User: A tryptophan on a strand, next to a helix, is the most distinctive residue of this site on an OmpA family protein from Alteromonadales. The binder is a nanobody, numbered sequentially along its chain.

Target: MNHLTETSSVLNFYPQAQAKVVGHTDSTGSALYNQNLSEHRAQAVVNKLIELGATPTQLEWKGEGESQPVADNNTAEGRAKNRRVEITIPSFQHQE

Starting nanobody: EVQLVESGGGLVQAGGSLRLSCVASGITLSNRLLAWYRQPPGNERDWVATILNDFTSYADSVKGRFTVSRDNAKNTLYLQMNSLEPEDTATYYCWDNESKIWGQGTLVTVSS

Backbone model:
Amino acid sequence: MNHLTETSSVLNFYPQAQAKVVGHTDSTGSALYNQNLSEHRAQAVVNKLIELGATPTQLEWKGEGESQPVADNNTAEGRAKNRRVEITIPSFQHQE
Amino acid sequence: EVQLVESGGGLVQAGGSLRLSCVASGITLSNRLLAWYRQPPGNERDWVATILNDFTSYADSVKGRFTVSRDNAKNTLYLQMNSLEPEDTATYYCWDNESKIWGQGTLVTVSS
Repeated sequence: MNHLTETSSVLNFYPQAQAKVVGHTDSTGSALYNQNLSEHRAQAVVNKLIELGATPTQLEWKGEGESQPVADNNTAEGRAKNRRVEITIPSFQHQE
Repeated sequence: EVQLVESGGGLVQAGGSLRLSCVASGITLSNRLLAWYRQPPGNERDWVATILNDFTSYADSVKGRFTVSRDNAKNTLYLQMNSLEPEDTATYYCWDNESKIWGQGTLVTVSS
């Protein structure tokens, strides 16, 4: 919860920054189903950021379905870690 | 060419209702972050509502009175405005996040 509030605050402080919200799934189900699910997860996070005050013009989203695992899909714990949303704000050079 | 065209504005008495439409061409509105903004006379453009598929968000000043929706078959974004107040007087614009395109706007005037 505070992570999304902090993200929204950072975006407001740096008007030129862009946040990319990427959804992921585990390997359970078809690739098409997982693509749609990952997009829906990303969209939910985007909507929450907007509710917390993020400017819609600073947001992008994408679903990666099951294609980018970070843990073992053969275990329940690994699948839980793969069911995730990642938020990145590309770094930029700080002018002196 | 990508275009967004708003319609449905007009003069309405306080307490009344209007439904605004935003018809898109050159893009498909499905699976996009879309928004309504408004610009009151002499003021800056203010956010009103956002829709992203089945997720919606509203500015506090319009919650419970306005509803954003999308009809993918008609490639149209809607804003249902109920219980209108004079403070809702503004030019209303639709906006698409991916293309960064704004519509030309439709004027809503709410008389007391």

How do they meet?

Advisor: The nanobody's CDR2 lies along the target helix carrying Gln43, Asn47 and Ile50. CDR1 and CDR2 both reach the target's tryptophan, Trp61, while CDR3 meets its loop at Pro56 and Thr57. All structures and binding changes here are computed, not measured. Each variant is compared with the parent, meaning the best design up to that point.

User: Would N53G hurt how this binder sticks to the target?

Advisor: No, it's predicted to help. Asn53 in CDR2 hydrogen-bonds to the target's Gln43 and rests against it, whereas glycine hardly reaches it. Losing contact doesn't explain a gain, though glycine may let the loop turn with less strain. This variant becomes the parent.

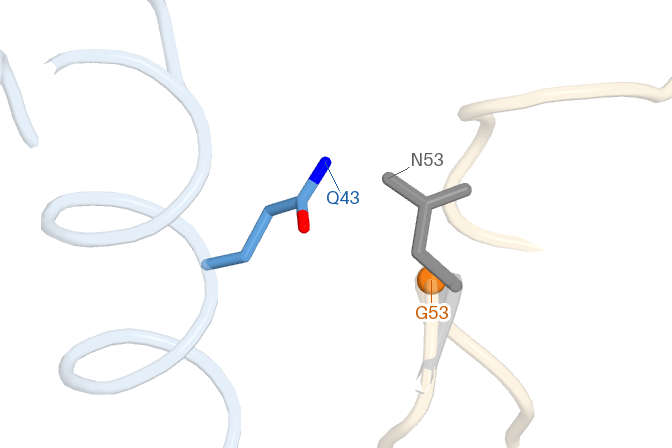
N53G beside Gln43, with the old side chain in gray, the new one in orange and target residues in blue. Only one of the repeated predictions is pictured each time, with dashes for its possible hydrogen bonds; the discussion ignores those that don't recur across predictions.

User: Would F55I help or hurt the interaction?

Advisor: Hurt, and badly, by prediction. Phe55 in CDR2 spreads over His40, Gln43, Ala44 and Asn47 on the target helix. With isoleucine, no reliable complex emerges. It is also hydrophobic, so its shape may be the trouble. Phe55 stays.

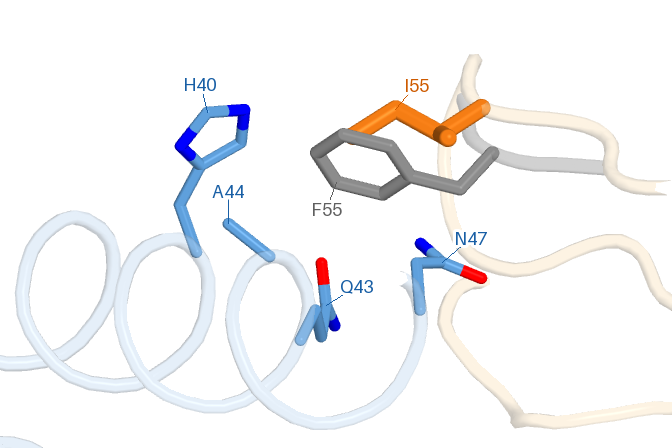
F55I with the target's His40, Gln43, Ala44 and Asn47.

User: Which direction does binding move with N31Q?

Advisor: Nowhere; predicted binding stays about flat. In the parent, Asn31 of CDR1 hydrogen-bonds to the target's Glu39 and Gln43 and leans on Trp61. Glutamine retains only the bond to Gln43, which suggests that an amide reaching this residue is enough. The parent keeps Asn31.

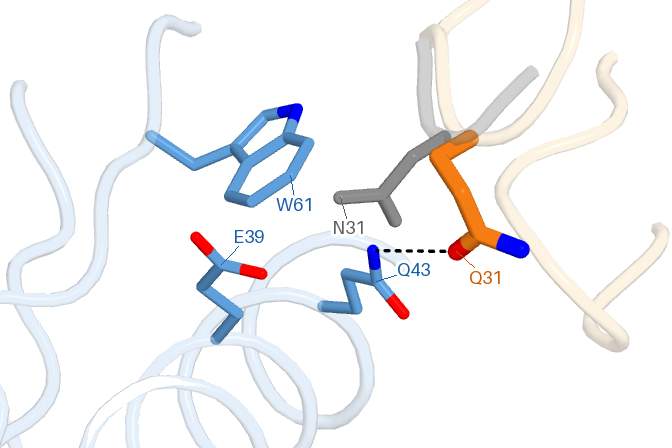
N31Q with the target's Glu39, Gln43 and Trp61.

User: Give a verdict on F55M: tighter, looser, or the same?

Advisor: Looser, in the prediction. Methionine still covers the target's Gln43, Ala44 and Asn47 but gives up His40. A flexible chain may settle on the helix less firmly than a rigid ring. The edit is dropped.

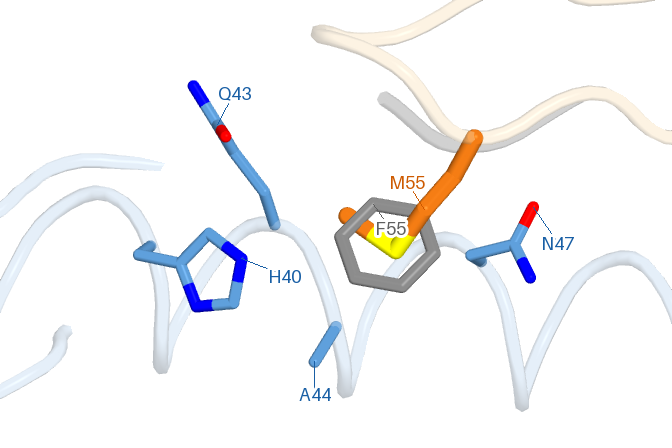
F55M alongside target residues His40, Gln43, Ala44 and Asn47.

User: Is the F55Y variant likely to gain or lose affinity?

Advisor: Likely neither; predicted affinity holds. Tyrosine keeps an aromatic ring against the target's Gln43, Ala44 and Asn47. Like methionine it loses His40, so that contact seems dispensable. With no clear gain, the parent is unchanged.

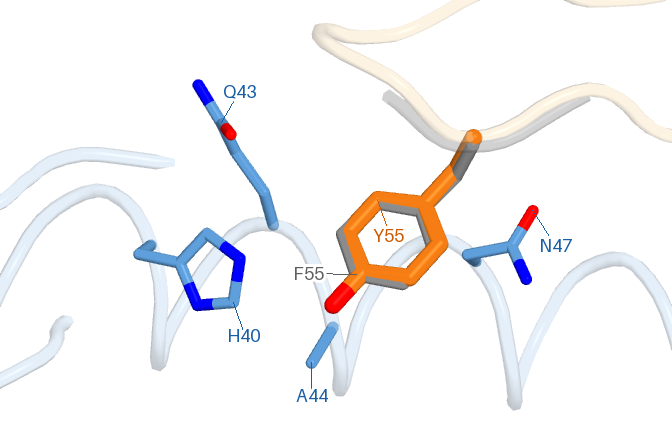
F55Y shown with His40, Gln43, Ala44 and Asn47 of the target.

User: Would T50L hurt binding?

Advisor: Yes, it's predicted to hurt a great deal. The nanobody's Thr50, in CDR2, sits against the target's Ile50, and the leucine variant has no dependable docked structure. Leucine ought to suit a hydrophobic neighbor, so I suspect it is too large for the space. Thr50 remains.

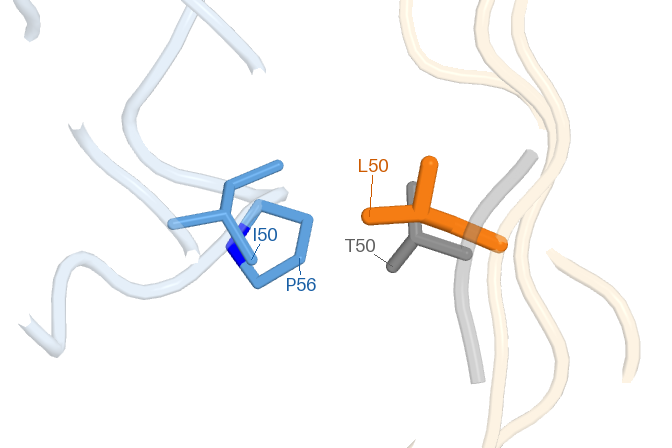
T50L near the target's Ile50 and Pro56.

User: Does L52P help or hurt?

Advisor: It's expected to hurt. Leu52 in CDR2 nestles among the target's Gln43, Val46 and Trp61. Proline keeps Trp61 and picks up Asn47, but leaves Gln43 and Val46.

Contacts shift elsewhere too. The nanobody's Leu33, Tyr37 and Ser57 now meet the target's Trp61, Pro56 and Glu51, respectively. Meanwhile its Asn31 leaves Trp61, and its Lys100 loses a salt bridge to the target's Glu60. Proline probably underfills the space and resettles the whole interface. It isn't kept.

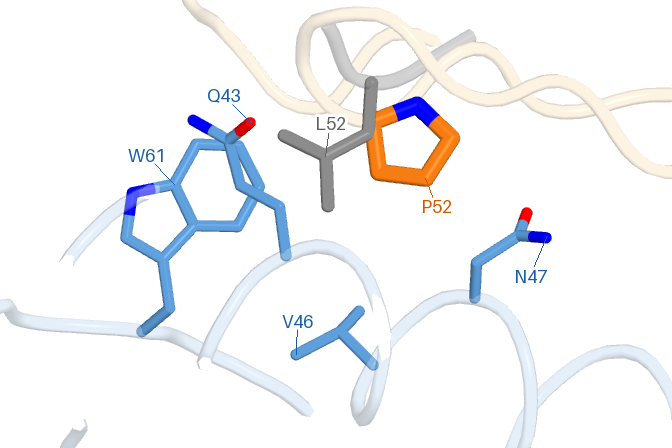
L52P among the target's Gln43, Val46, Asn47 and Trp61.

User: Which way does binding go with L52I?

Advisor: Sharply upward, as modelled. Isoleucine touches the same target residues as leucine: Gln43, Val46 and Trp61. The contacts alone therefore don't account for the gain. Branching nearer the backbone may give a snugger fit between helix and tryptophan. The parent now carries N53G/L52I.

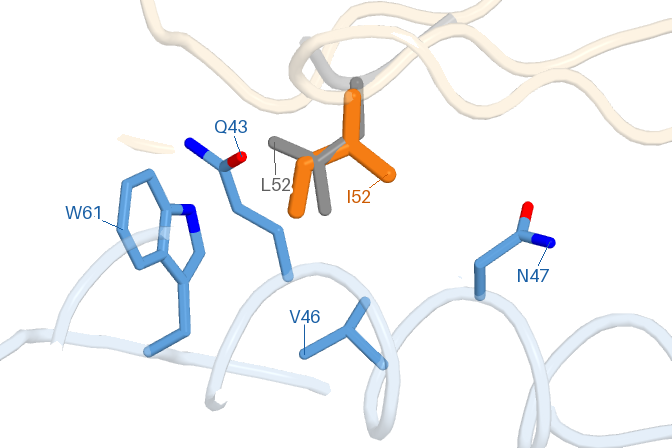
L52I with Gln43, Val46, Asn47 and Trp61 of the target.

User: Tighter, looser, or the same with N97V?

Advisor: Much looser, by prediction. In this parent, Asn97 of CDR3 hydrogen-bonds to the backbone of the target's Leu59. Valine's side chain cannot do that and rests on the target's Pro56 instead. The nanobody's Trp95 comes off that proline, and its Asn31 loses the bonds to Glu39 and Gln43. Asn97 appears to help align the whole binding face, and it stays.

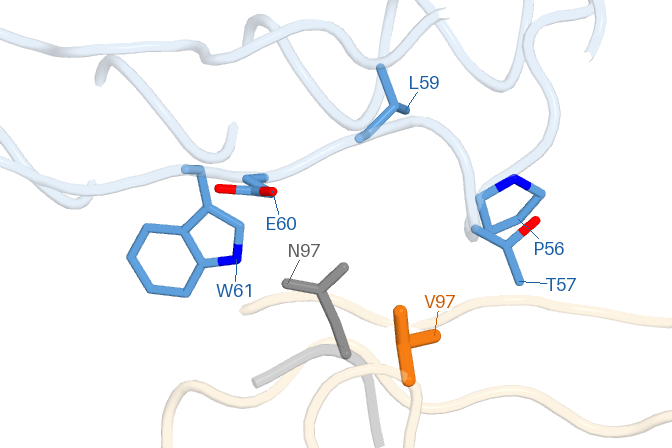
N97V near the target's Pro56, Thr57, Leu59, Glu60 and Trp61.

User: Should I52F gain or lose affinity?

Advisor: It's predicted to lose a lot. Phenylalanine still meets the target's Gln43, Val46 and Trp61, and the nanobody's Tyr37 gains a hydrogen bond to the backbone of the target's Thr57. However, Asn31 loses the target's Glu39, and Phe55 slips off its His40. The ring may be too bulky, nudging its neighbors out of place. The parent keeps Ile52.

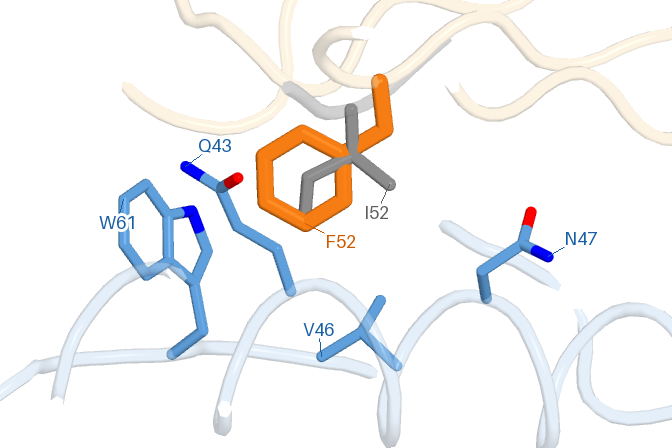
I52F among target residues Gln43, Val46, Asn47 and Trp61.

User: Would R32P hurt the way the nanobody sticks?

Advisor: Yes, it's predicted to hurt severely. Arg32 in CDR1 only grazes the target's Trp61, while proline presses against both Trp61 and Gln43. Yet the adjacent Asn31 loses its hydrogen bonds to the target's Glu39 and Gln43. Proline's constrained backbone probably reshapes the loop, at a cost the extra packing can't repay. Arg32 is retained.

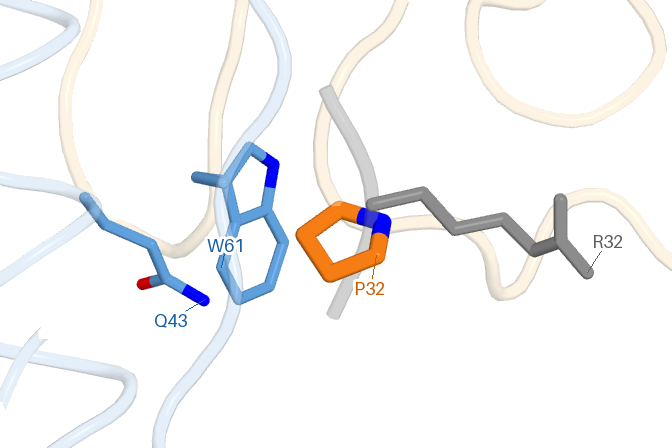
R32P beside the target's Gln43 and Trp61.

User: Would F55L help or hurt?

Advisor: Neither, really, in the prediction. Leucine holds on to the target's Ala44 and Asn47 while letting go of His40 and Gln43. An aromatic ring thus seems optional, and lost contacts alone can't explain methionine's poorer showing. Leucine differs from isoleucine in branching farther from the backbone, which may be what matters here. Phe55 stays in the parent.

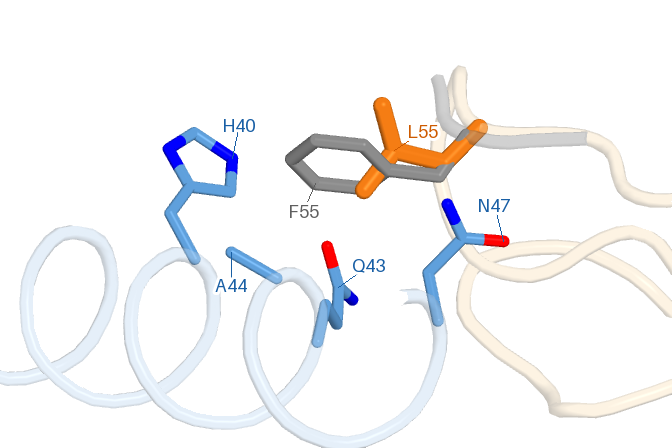
F55L with the target's His40, Gln43, Ala44 and Asn47.

User: Where does binding move with N31Y?

Advisor: Downward, as computed. Asn31's hydrogen bonds to the target's Glu39 and Gln43 disappear, and tyrosine merely brushes Gln43 and Trp61. Since glutamine keeps the Gln43 bond and is tolerated, that bond looks like the one worth having. The edit is set aside.

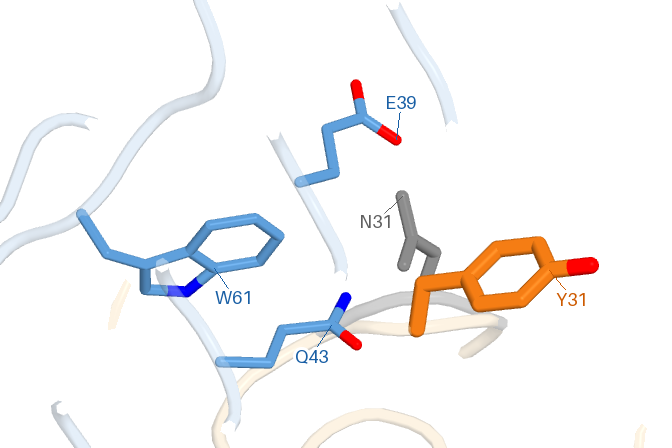
N31Y near Glu39, Gln43 and Trp61 of the target.

User: What's the verdict on S57K: tighter, looser, or the same?

Advisor: Far looser, by prediction. The nanobody's Ser57, in CDR2, hydrogen-bonds to the target's Asn47. With lysine, no trustworthy binding arrangement is found. The target's Glu51 is nearby and might attract a positive charge, but there may be no room for so long a chain. Lysine isn't adopted.

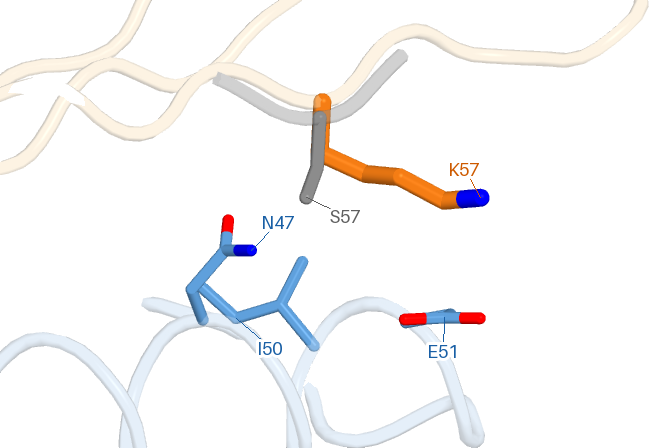
S57K by the target's Asn47, Ile50 and Glu51.

User: Is I52Y likely to gain or lose affinity?

Advisor: Likely to lose heavily, the prediction says. Ile52 fits against the target's Gln43, Val46 and Trp61, whereas the tyrosine variant can't be placed with confidence. Together with phenylalanine, this suggests a space too tight for an aromatic ring. Ile52 carries on.

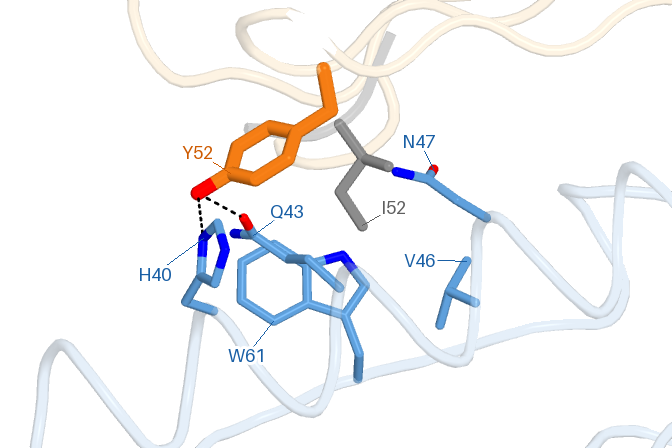
I52Y with the target's His40, Gln43, Val46, Asn47 and Trp61.

User: Would K100Y hurt binding?

Advisor: Yes, it's predicted to hurt. Lys100 in CDR3 forms a salt bridge with the target's Glu60. Tyrosine is uncharged and only skims the target's Gln18, Thr57 and Glu60, so it seems to offer little in exchange for the charge pair. The lysine stays.

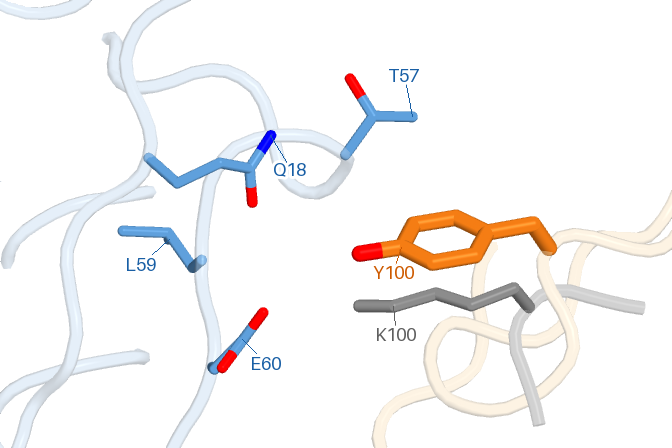
K100Y near the target's Gln18, Thr57, Leu59 and Glu60.

User: Does F55T help or hurt the interaction?

Advisor: It's expected to hurt greatly. Phe55's coverage of the target's His40, Gln43, Ala44 and Asn47 gives way to no convincing complex. Threonine is small and polar, and like isoleucine it branches right next to the backbone. That shared shape may suit this part of the loop poorly. The parent is unchanged.

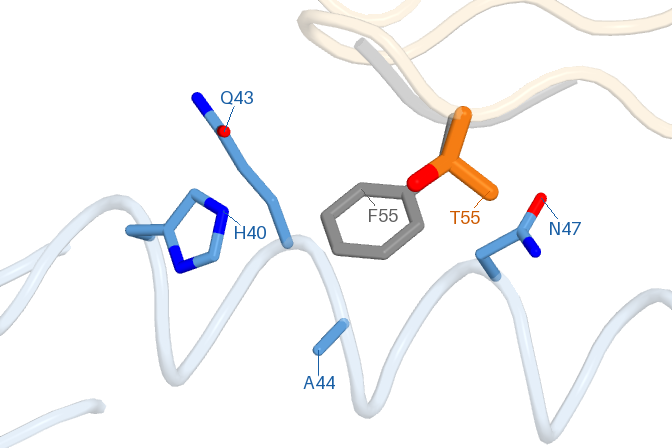
F55T laid onto the parent's pose, with the target's His40, Gln43, Ala44 and Asn47.

User: Which direction does binding take with S57A?

Advisor: Upward, as modelled. Serine's hydrogen bond to the target's Asn47 goes, and alanine only lightly touches Asn47, Ile50 and Glu51. But the backbone of the nanobody's Thr56 now hydrogen-bonds to Asn47. Removing the hydroxyl may let the loop settle so that its backbone takes over. Given the lysine result, small size seems to count here. This variant becomes the parent.

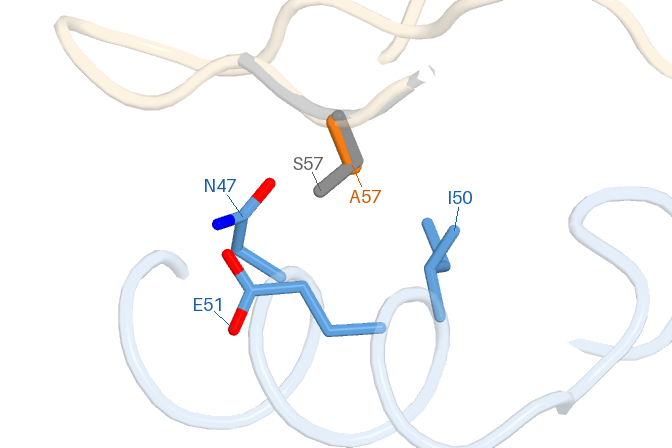
S57A by the target's Asn47, Ile50 and Glu51.

User: Which design is best overall?

Advisor: The one carrying L52I/N53G/S57A, all in CDR2. It is predicted to bind far better than the starting nanobody, and its modelled interface is confident.

Final nanobody: EVQLVESGGGLVQAGGSLRLSCVASGITLSNRLLAWYRQPPGNERDWVATIIGDFTAYADSVKGRFTVSRDNAKNTLYLQMNSLEPEDTATYYCWDNESKIWGQGTLVTVSS

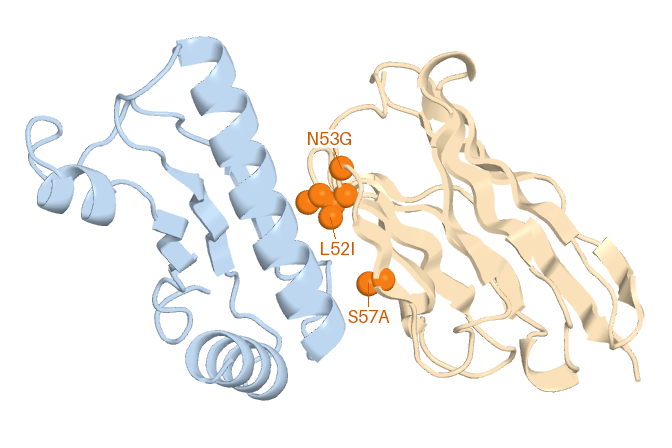
The whole final complex, with the target in pale blue, the nanobody in pale orange and side chains that differ from the start as orange spheres.

User: So what does this target want from a binder?

Advisor: The predictions favor close-fitting hydrophobic side chains along its helix. At nanobody position 52, isoleucine does best, lodged among the target's Gln43, Val46, Asn47 and Trp61. Position 55 covers the helix around Ala44 and Asn47, and accepts phenylalanine, tyrosine or leucine. The nanobody's Trp47 and compact Thr50 lie against the target's Ile50 and Pro56, and its Trp95 against the target's Pro56 and Thr57, though neither tryptophan is varied here.

Around that core, they favor an amide at nanobody position 31 for the target's Gln43, Asn97 for the backbone of its Leu59, and Lys100 for its Glu60. Glycine at 53 and alanine at 57 do better than the polar residues they replace, with the nanobody's backbone at 56 bonding to the target's Asn47.

The predictions disfavor aromatic rings at nanobody position 52, proline at 32 or 52, and isoleucine, threonine or, less severely, methionine at 55. They also argue against bulkier residues at 50 and 57, and against trading the polar contacts at 31, 97 and 100 for hydrophobic or aromatic ones.